Scientist: The target is an ABM domain-containing protein: MTAVQFVLIIHDVADYDAWKAVFDDAASLRRDAGELSYQVLCDDTDPNRVVHFSQWRSLAEARNFFESERLVEIRAHAGVESPAFLYLNQRASGDLRRSPTSLGVGAGRKQCAVEPGG

The starting nanobody is: EVQLVESGGGLVQPGRSLTLSCAASGFSIRFNLMGWYRQAPGKQRELVAAIVASYTKYADSVKGRFTISRDNAKNSIYLQMNSLRPEDTALYYCARILYEGRRIEVLVWGQGTQVTVSS

Modelled complex:
Amino acid sequence: MTAVQFVLIIHDVADYDAWKAVFDDAASLRRDAGELSYQVLCDDTDPNRVVHFSQWRSLAEARNFFESERLVEIRAHAGVESPAFLYLNQRASGDLRRSPTSLGVGAGRKQCAVEPGG
Amino acid sequence: EVQLVESGGGLVQPGRSLTLSCAASGFSIRFNLMGWYRQAPGKQRELVAAIVASYTKYADSVKGRFTISRDNAKNSIYLQMNSLRPEDTALYYCARILYEGRRIEVLVWGQGTQVTVSS
Repeated sequence: MTAVQFVLIIHDVADYDAWKAVFDDAASLRRDAGELSYQVLCDDTDPNRVVHFSQWRSLAEARNFFESERLVEIRAHAGVESPAFLYLNQRASGDLRRSPTSLGVGAGRKQCAVEPGG
Repeated sequence: EVQLVESGGGLVQPGRSLTLSCAASGFSIRFNLMGWYRQAPGKQRELVAAIVASYTKYADSVKGRFTISRDNAKNSIYLQMNSLRPEDTALYYCARILYEGRRIEVLVWGQGTQVTVSS
């Protein structure tokens, strides 16, 4: 089972640099729990509205991690607003950068891919 | 059962150094925002320095002279105070700090340790 799965977390932080230090310090915990990669994004009008968008080995593992007592406690100390969590399955993906041999004509809109087990 | 116990205060001459210690019990300081506050006679309590993980923050009046640090194994934080001035005379408090949305609130205060800088 090789579905591509993501978690999106939106939360407000009191101090981005303090939050980021804790986030970075916990990177090995997230990797060991099943996080594969991440992006840290901010709202363009509110730099303290932070988005953690991450790819996970599985959503079950991601739920176990983010809903653990340890992580709930850590988030409370780093930022207090109730975070919004979305646990996501990829339904499509695409790349809209121009290629030398394509003038924007696609072979349809696809990329509903299920990868073979690895 | 949560406690913060400060030590290391005393009387020192201007230009000298002093190290304050704060031992925490009842919780782990790892991933917690911890800080040092001070209150001079007749003044409001003010944040001096704060630390969480690798992040540190200092009041402008102490930048370059004071260094906050932590030792997770000893569950303690420290304040190295160099180039002390009479204006640094105050009661110094260790604090466990909580973000409350976009604000910082103090959950736990220590009892304080007096620092007096005088000739």

All structures and outcomes here are computed, not measured, with each effect judged by comparing predicted interfaces.

What does V52F do in the binder's CDR2?

Colleague: Predicted affinity falls sharply. V52 rests against A18 and V22 on a target helix, whereas the phenylalanine mutant has no reliable pose. The ring is probably too bulky for that spot.

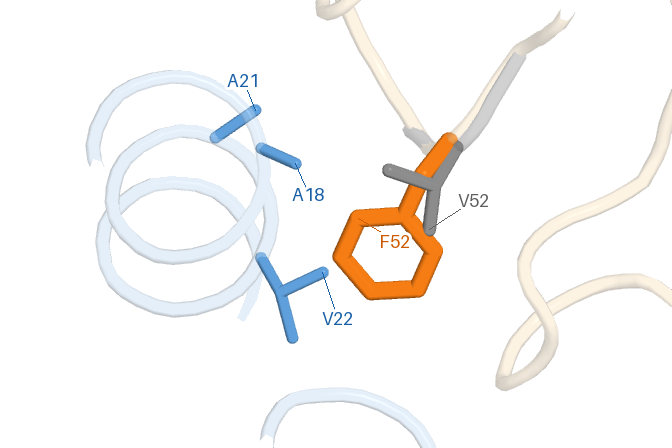
V52F laid onto the parent's pose, with the old side chain gray, the new one orange, and target A18, A21 and V22 blue. Dashes in these pictures mark polar contacts in a single prediction; the discussion ignores those that don't recur across predictions.

Scientist: And Y55K, in the same loop?

Colleague: The modelled interface deteriorates badly. Y55 hydrogen-bonds to target D15 and lies against D15, D17 and A18. With lysine, the binder cannot be placed confidently, suggesting that a positive charge is no substitute for the ring, even beside acidic residues.

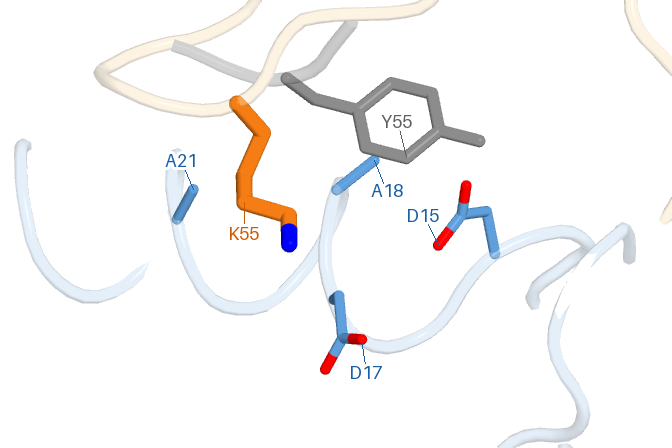
Y55K with target D15, D17, A18 and A21.

Scientist: What about E100N in CDR3?

Colleague: Predicted affinity falls. Glutamate only grazes target V80, while asparagine packs against it, so the contacts don't explain the loss.

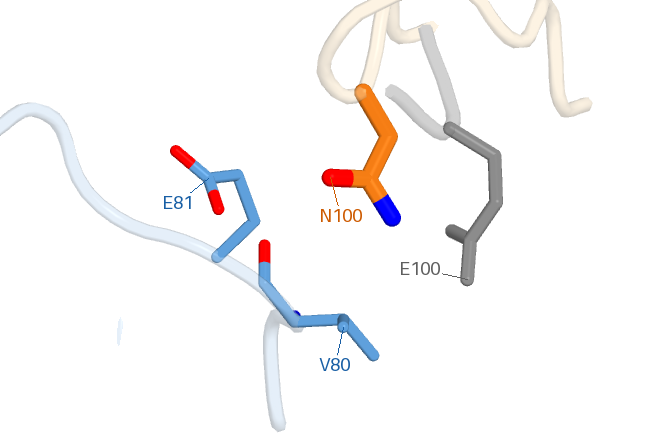
E100N with target V80 and E81.

Scientist: How does A53M fare in CDR2?

Colleague: It brings a large fall in predicted affinity. A53 sits against target A21 and D25, and the mutant's placement is uncertain. A long side chain probably lacks room so close to the helix.

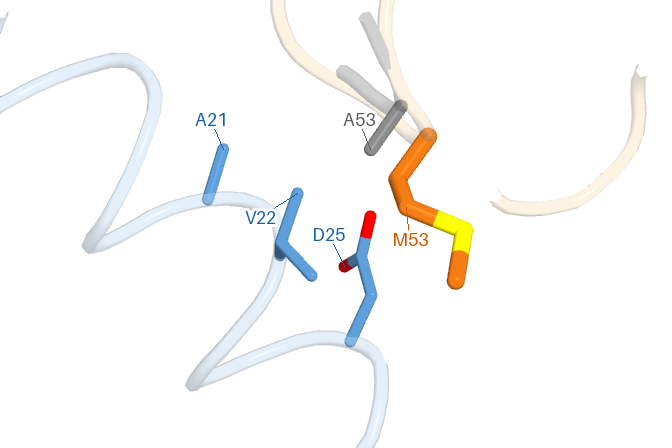
A53M with target A21, V22 and D25.

Scientist: Suppose CDR3 takes Y99K and R103M together?

Colleague: The modelled interface deteriorates severely. Y99 covers target A14, D15, A18, A78 and G79, while R103 just brushes A14. The mutant has no dependable pose. Losing the tyrosine is the likelier cause, but the two effects can't be separated.

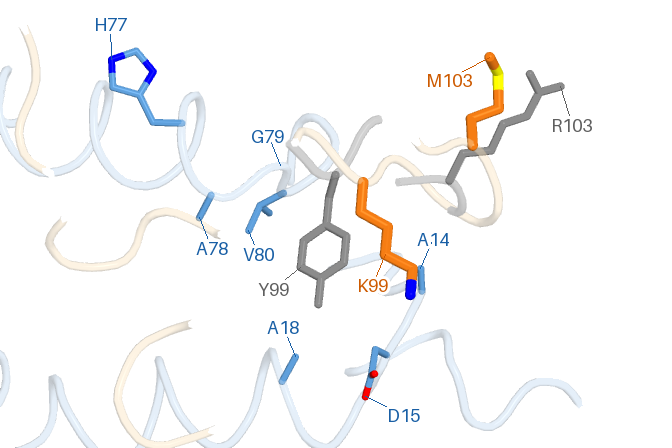
Y99K and R103M with target A14, D15, A18 and H77 through V80.

Scientist: What happens with R102Y, also in CDR3?

Colleague: Predicted affinity falls steeply. In this parent sequence, R102 forms salt bridges with target D12 and D46, despite the like charge of target R49 nearby. Tyrosine cannot make those bridges, which may be why no convincing pose emerges.

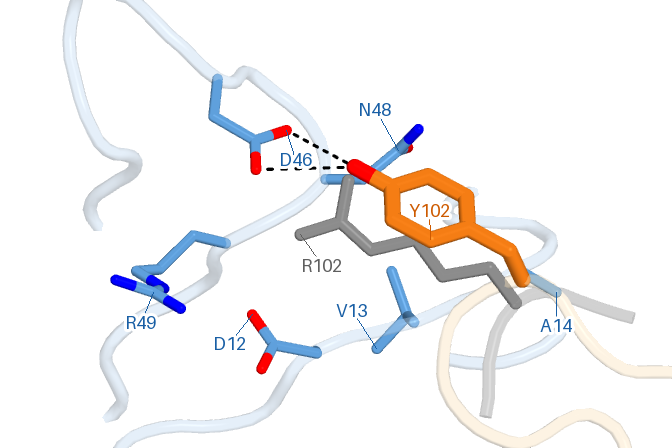
R102Y with target D12, V13, A14, D46, N48 and R49.

Scientist: And S54Y combined with K57R in CDR2?

Colleague: The modelled interface deteriorates greatly. S54 hardly reaches target A21 and K57 has no consistent contact, yet the mutant cannot be positioned reliably. Tyrosine may crowd the helix, though either mutation could be responsible.

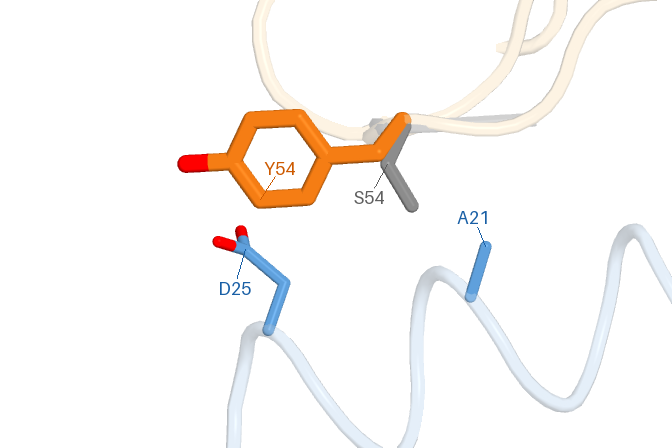
S54Y laid onto the parent's pose, with target A21 and D25.

Scientist: Back at binder position 53, what does A53N do?

Colleague: Predicted affinity falls, though less than with methionine. Alanine's fit against target A21 and D25 again gives way to an uncertain pose. Asparagine may still be too large.

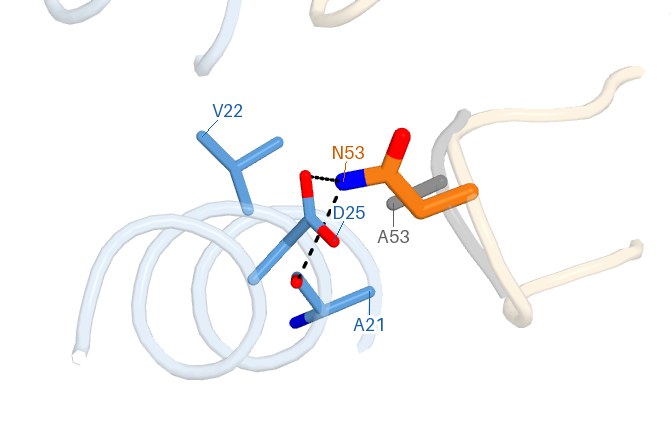
A53N with target A21, V22 and D25.

Scientist: What about N32T in CDR1?

Colleague: The modelled interface improves, and this mutant becomes the parent sequence. Threonine gives up asparagine's hydrogen bond to target H77 but still packs there, and the backbones of binder L33 and I97 gain hydrogen bonds to H77. The histidine seems to settle better against the binder's main chain. Meanwhile, binder R102 loses its salt bridges to target D12 and D46, so they appear dispensable in this arrangement.

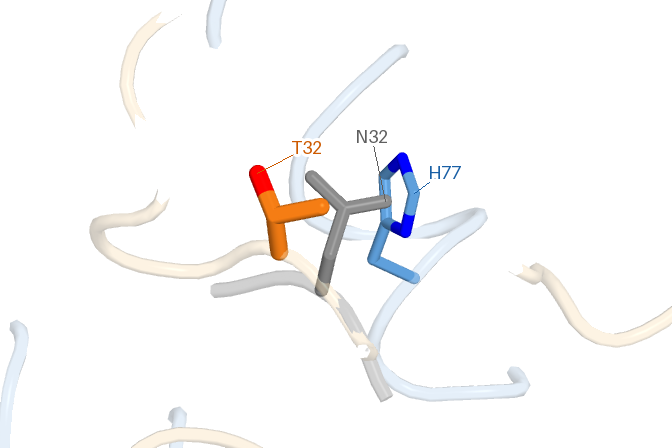
N32T with target H77.

Scientist: How does I97M in CDR3 compare with that parent?

Colleague: Predicted affinity rises, so I97M is carried forward too. Residue 97 keeps its backbone hydrogen bond to target H77, and the gains come next door. Binder L98 now meets target A76, while Y99 leans on H77 and forms a backbone-to-backbone hydrogen bond with A76. An unbranched side chain may let the loop lie better along the end of that helix.

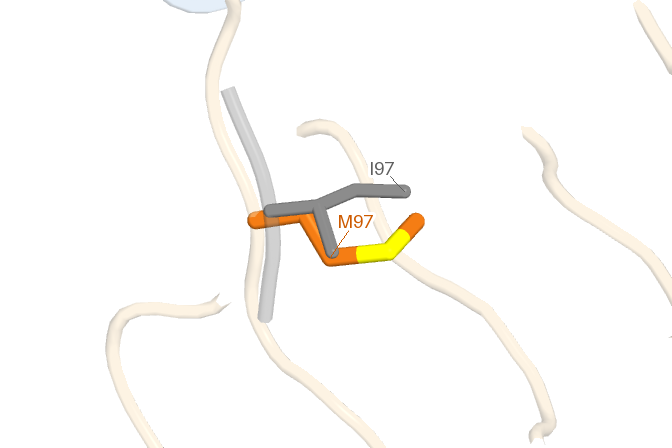
I97M, with no target residue close enough to be drawn.

Scientist: And Y99H in that loop?

Colleague: The modelled interface deteriorates. Histidine retains the contacts with target A14 and G79 and the backbone bond to A76. It adds hydrogen bonds to the backbones of H77 and G79, but loses tyrosine's packing against H77 and A78. The larger ring's coverage apparently matters more.

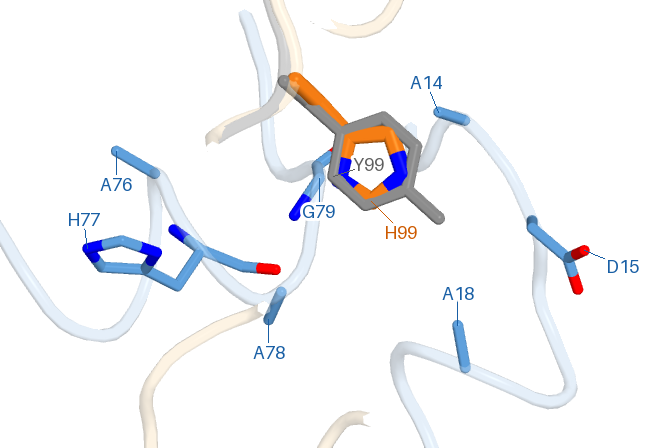
Y99H with target A14, D15, A18 and A76 through G79.

Scientist: What does Y55F do in CDR2?

Colleague: Predicted affinity is essentially unchanged, and the parent sequence keeps tyrosine. Phenylalanine loses the hydrogen bond to target D15 but still lies against D15, D17 and A18. Taken with Y55K, this suggests that the ring matters more than its hydroxyl.

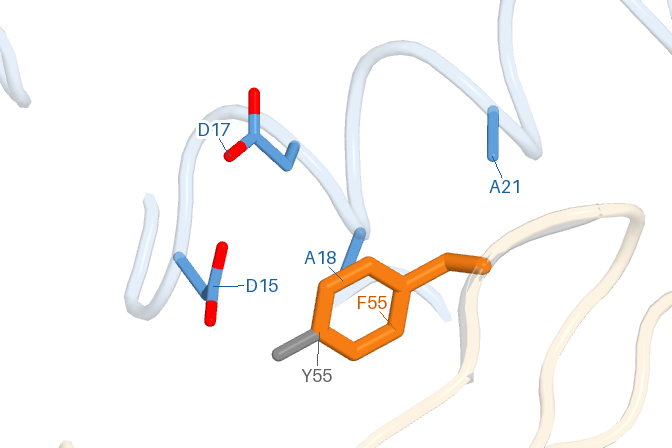
Y55F with target D15, D17, A18 and A21.

Scientist: And V52I nearby?

Colleague: The modelled interface holds about level, so valine stays. Isoleucine keeps target V22 and trades A18 for H77, which binder L98 now also contacts. The site seems to tolerate an extra carbon, though not phenylalanine's ring.

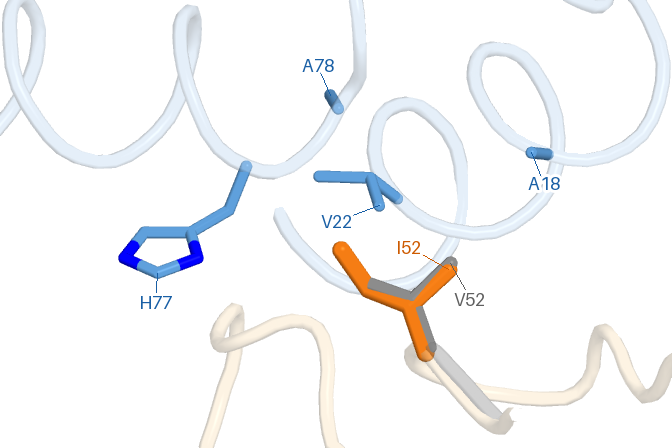
V52I with target A18, V22, H77 and A78.

Scientist: How does F31M fare in CDR1?

Colleague: Predicted affinity falls. F31 nestles among target D25, A26, L29 and I74. Methionine reaches all of these plus V22, but the salt bridge from the binder's framework R70 to target D25 disappears. That loss may contribute, and a flexible chain may fill the site less well than a rigid ring.

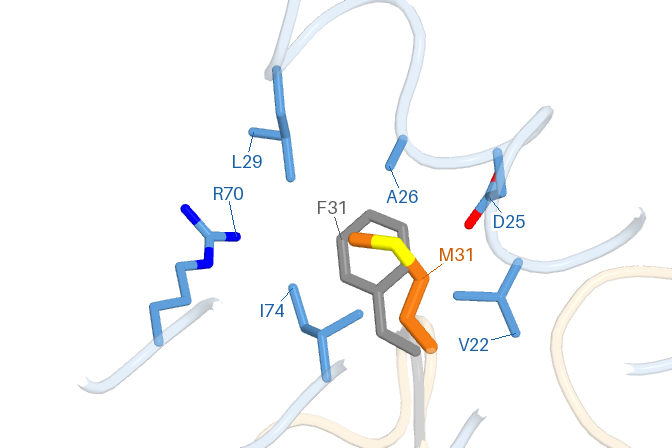
F31M with the target's V22, D25, A26, L29, R70 and I74.

Scientist: What about L33N, further along CDR1?

Colleague: The modelled interface deteriorates sharply. The backbone hydrogen bond to target H77 survives, but leucine's packing against that residue is replaced by a hydrogen bond to its backbone. The new polar contact probably cannot make up for the lost nonpolar surface.

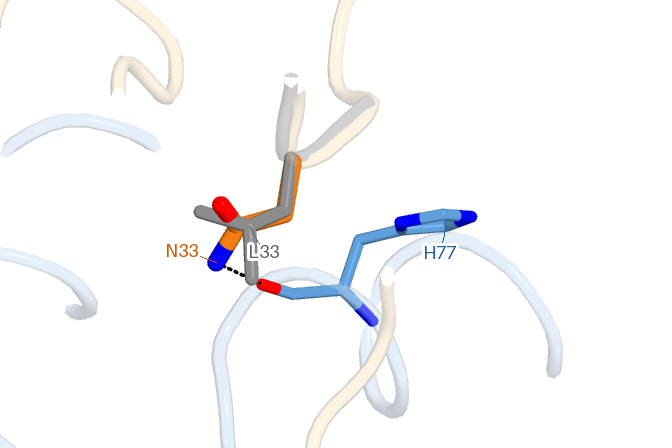
L33N with target H77.

Scientist: And A53S in CDR2 together with R102K in CDR3?

Colleague: Predicted affinity rises, and both mutations are kept. Serine preserves alanine's contacts with target A21, V22 and D25 and adds a hydrogen bond to D25. Binder R102 only skims target V13, A14, N48 and E81 in this parent, and lysine only skims A14 and E81. A hydrogen bond gained with little added bulk is a plausible explanation, but neither mutation is assessed alone.

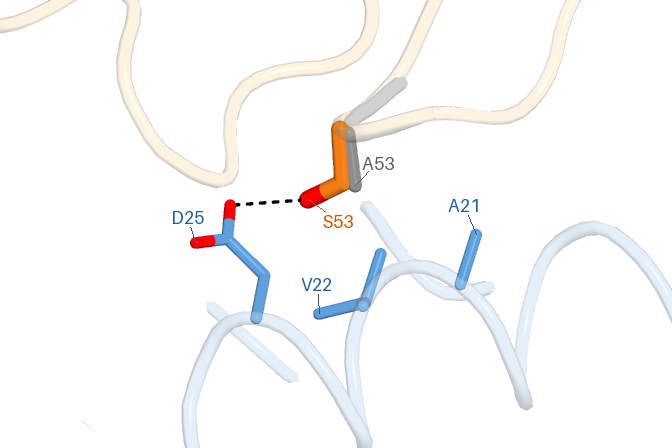
A53S with target A21, V22 and D25.

Scientist: Which design ranks best overall?

Colleague: The one carrying N32T, A53S, I97M and R102K. Its interface is modelled confidently, and its predicted affinity is far above that of the start.

Its sequence is: EVQLVESGGGLVQPGRSLTLSCAASGFSIRFTLMGWYRQAPGKQRELVAAIVSSYTKYADSVKGRFTISRDNAKNSIYLQMNSLRPEDTALYYCARMLYEGKRIEVLVWGQGTQVTVSS

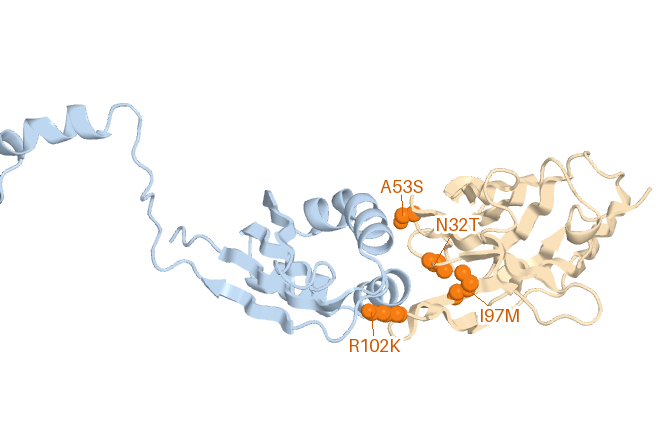
The final complex, with the target pale blue, the binder pale orange and the side chains that differ from the start as orange spheres.

Scientist: So what does this target want from a binder?

Colleague: The predictions favor an interface built around target H77 and D25. At H77, they favor threonine at binder position 32, nonpolar leucine at 33, and backbone hydrogen bonds from 33 and 97. Methionine at 97 appears to help binder L98 and Y99 meet the helix end, where tyrosine is preferred at 99. Binder R96 adds a salt bridge to target E73.

Target D25 pairs with binder R30 and R70, beside the aromatic F31. Binder position 53 suits a small residue, with serine able to hydrogen-bond to D25. Along the same target helix, binder position 52 suits valine or isoleucine, and 55 an aromatic ring.

The predictions disfavor bulky residues at 52 and 53, and possibly at 54. They also argue against tyrosine at 102, at least while arginine there forms salt bridges. Above all, they favor keeping the side chains that pack at 31, 33, 55 and 99, since neither extra hydrogen bonds nor a complementary charge makes up for that packing in these mutants.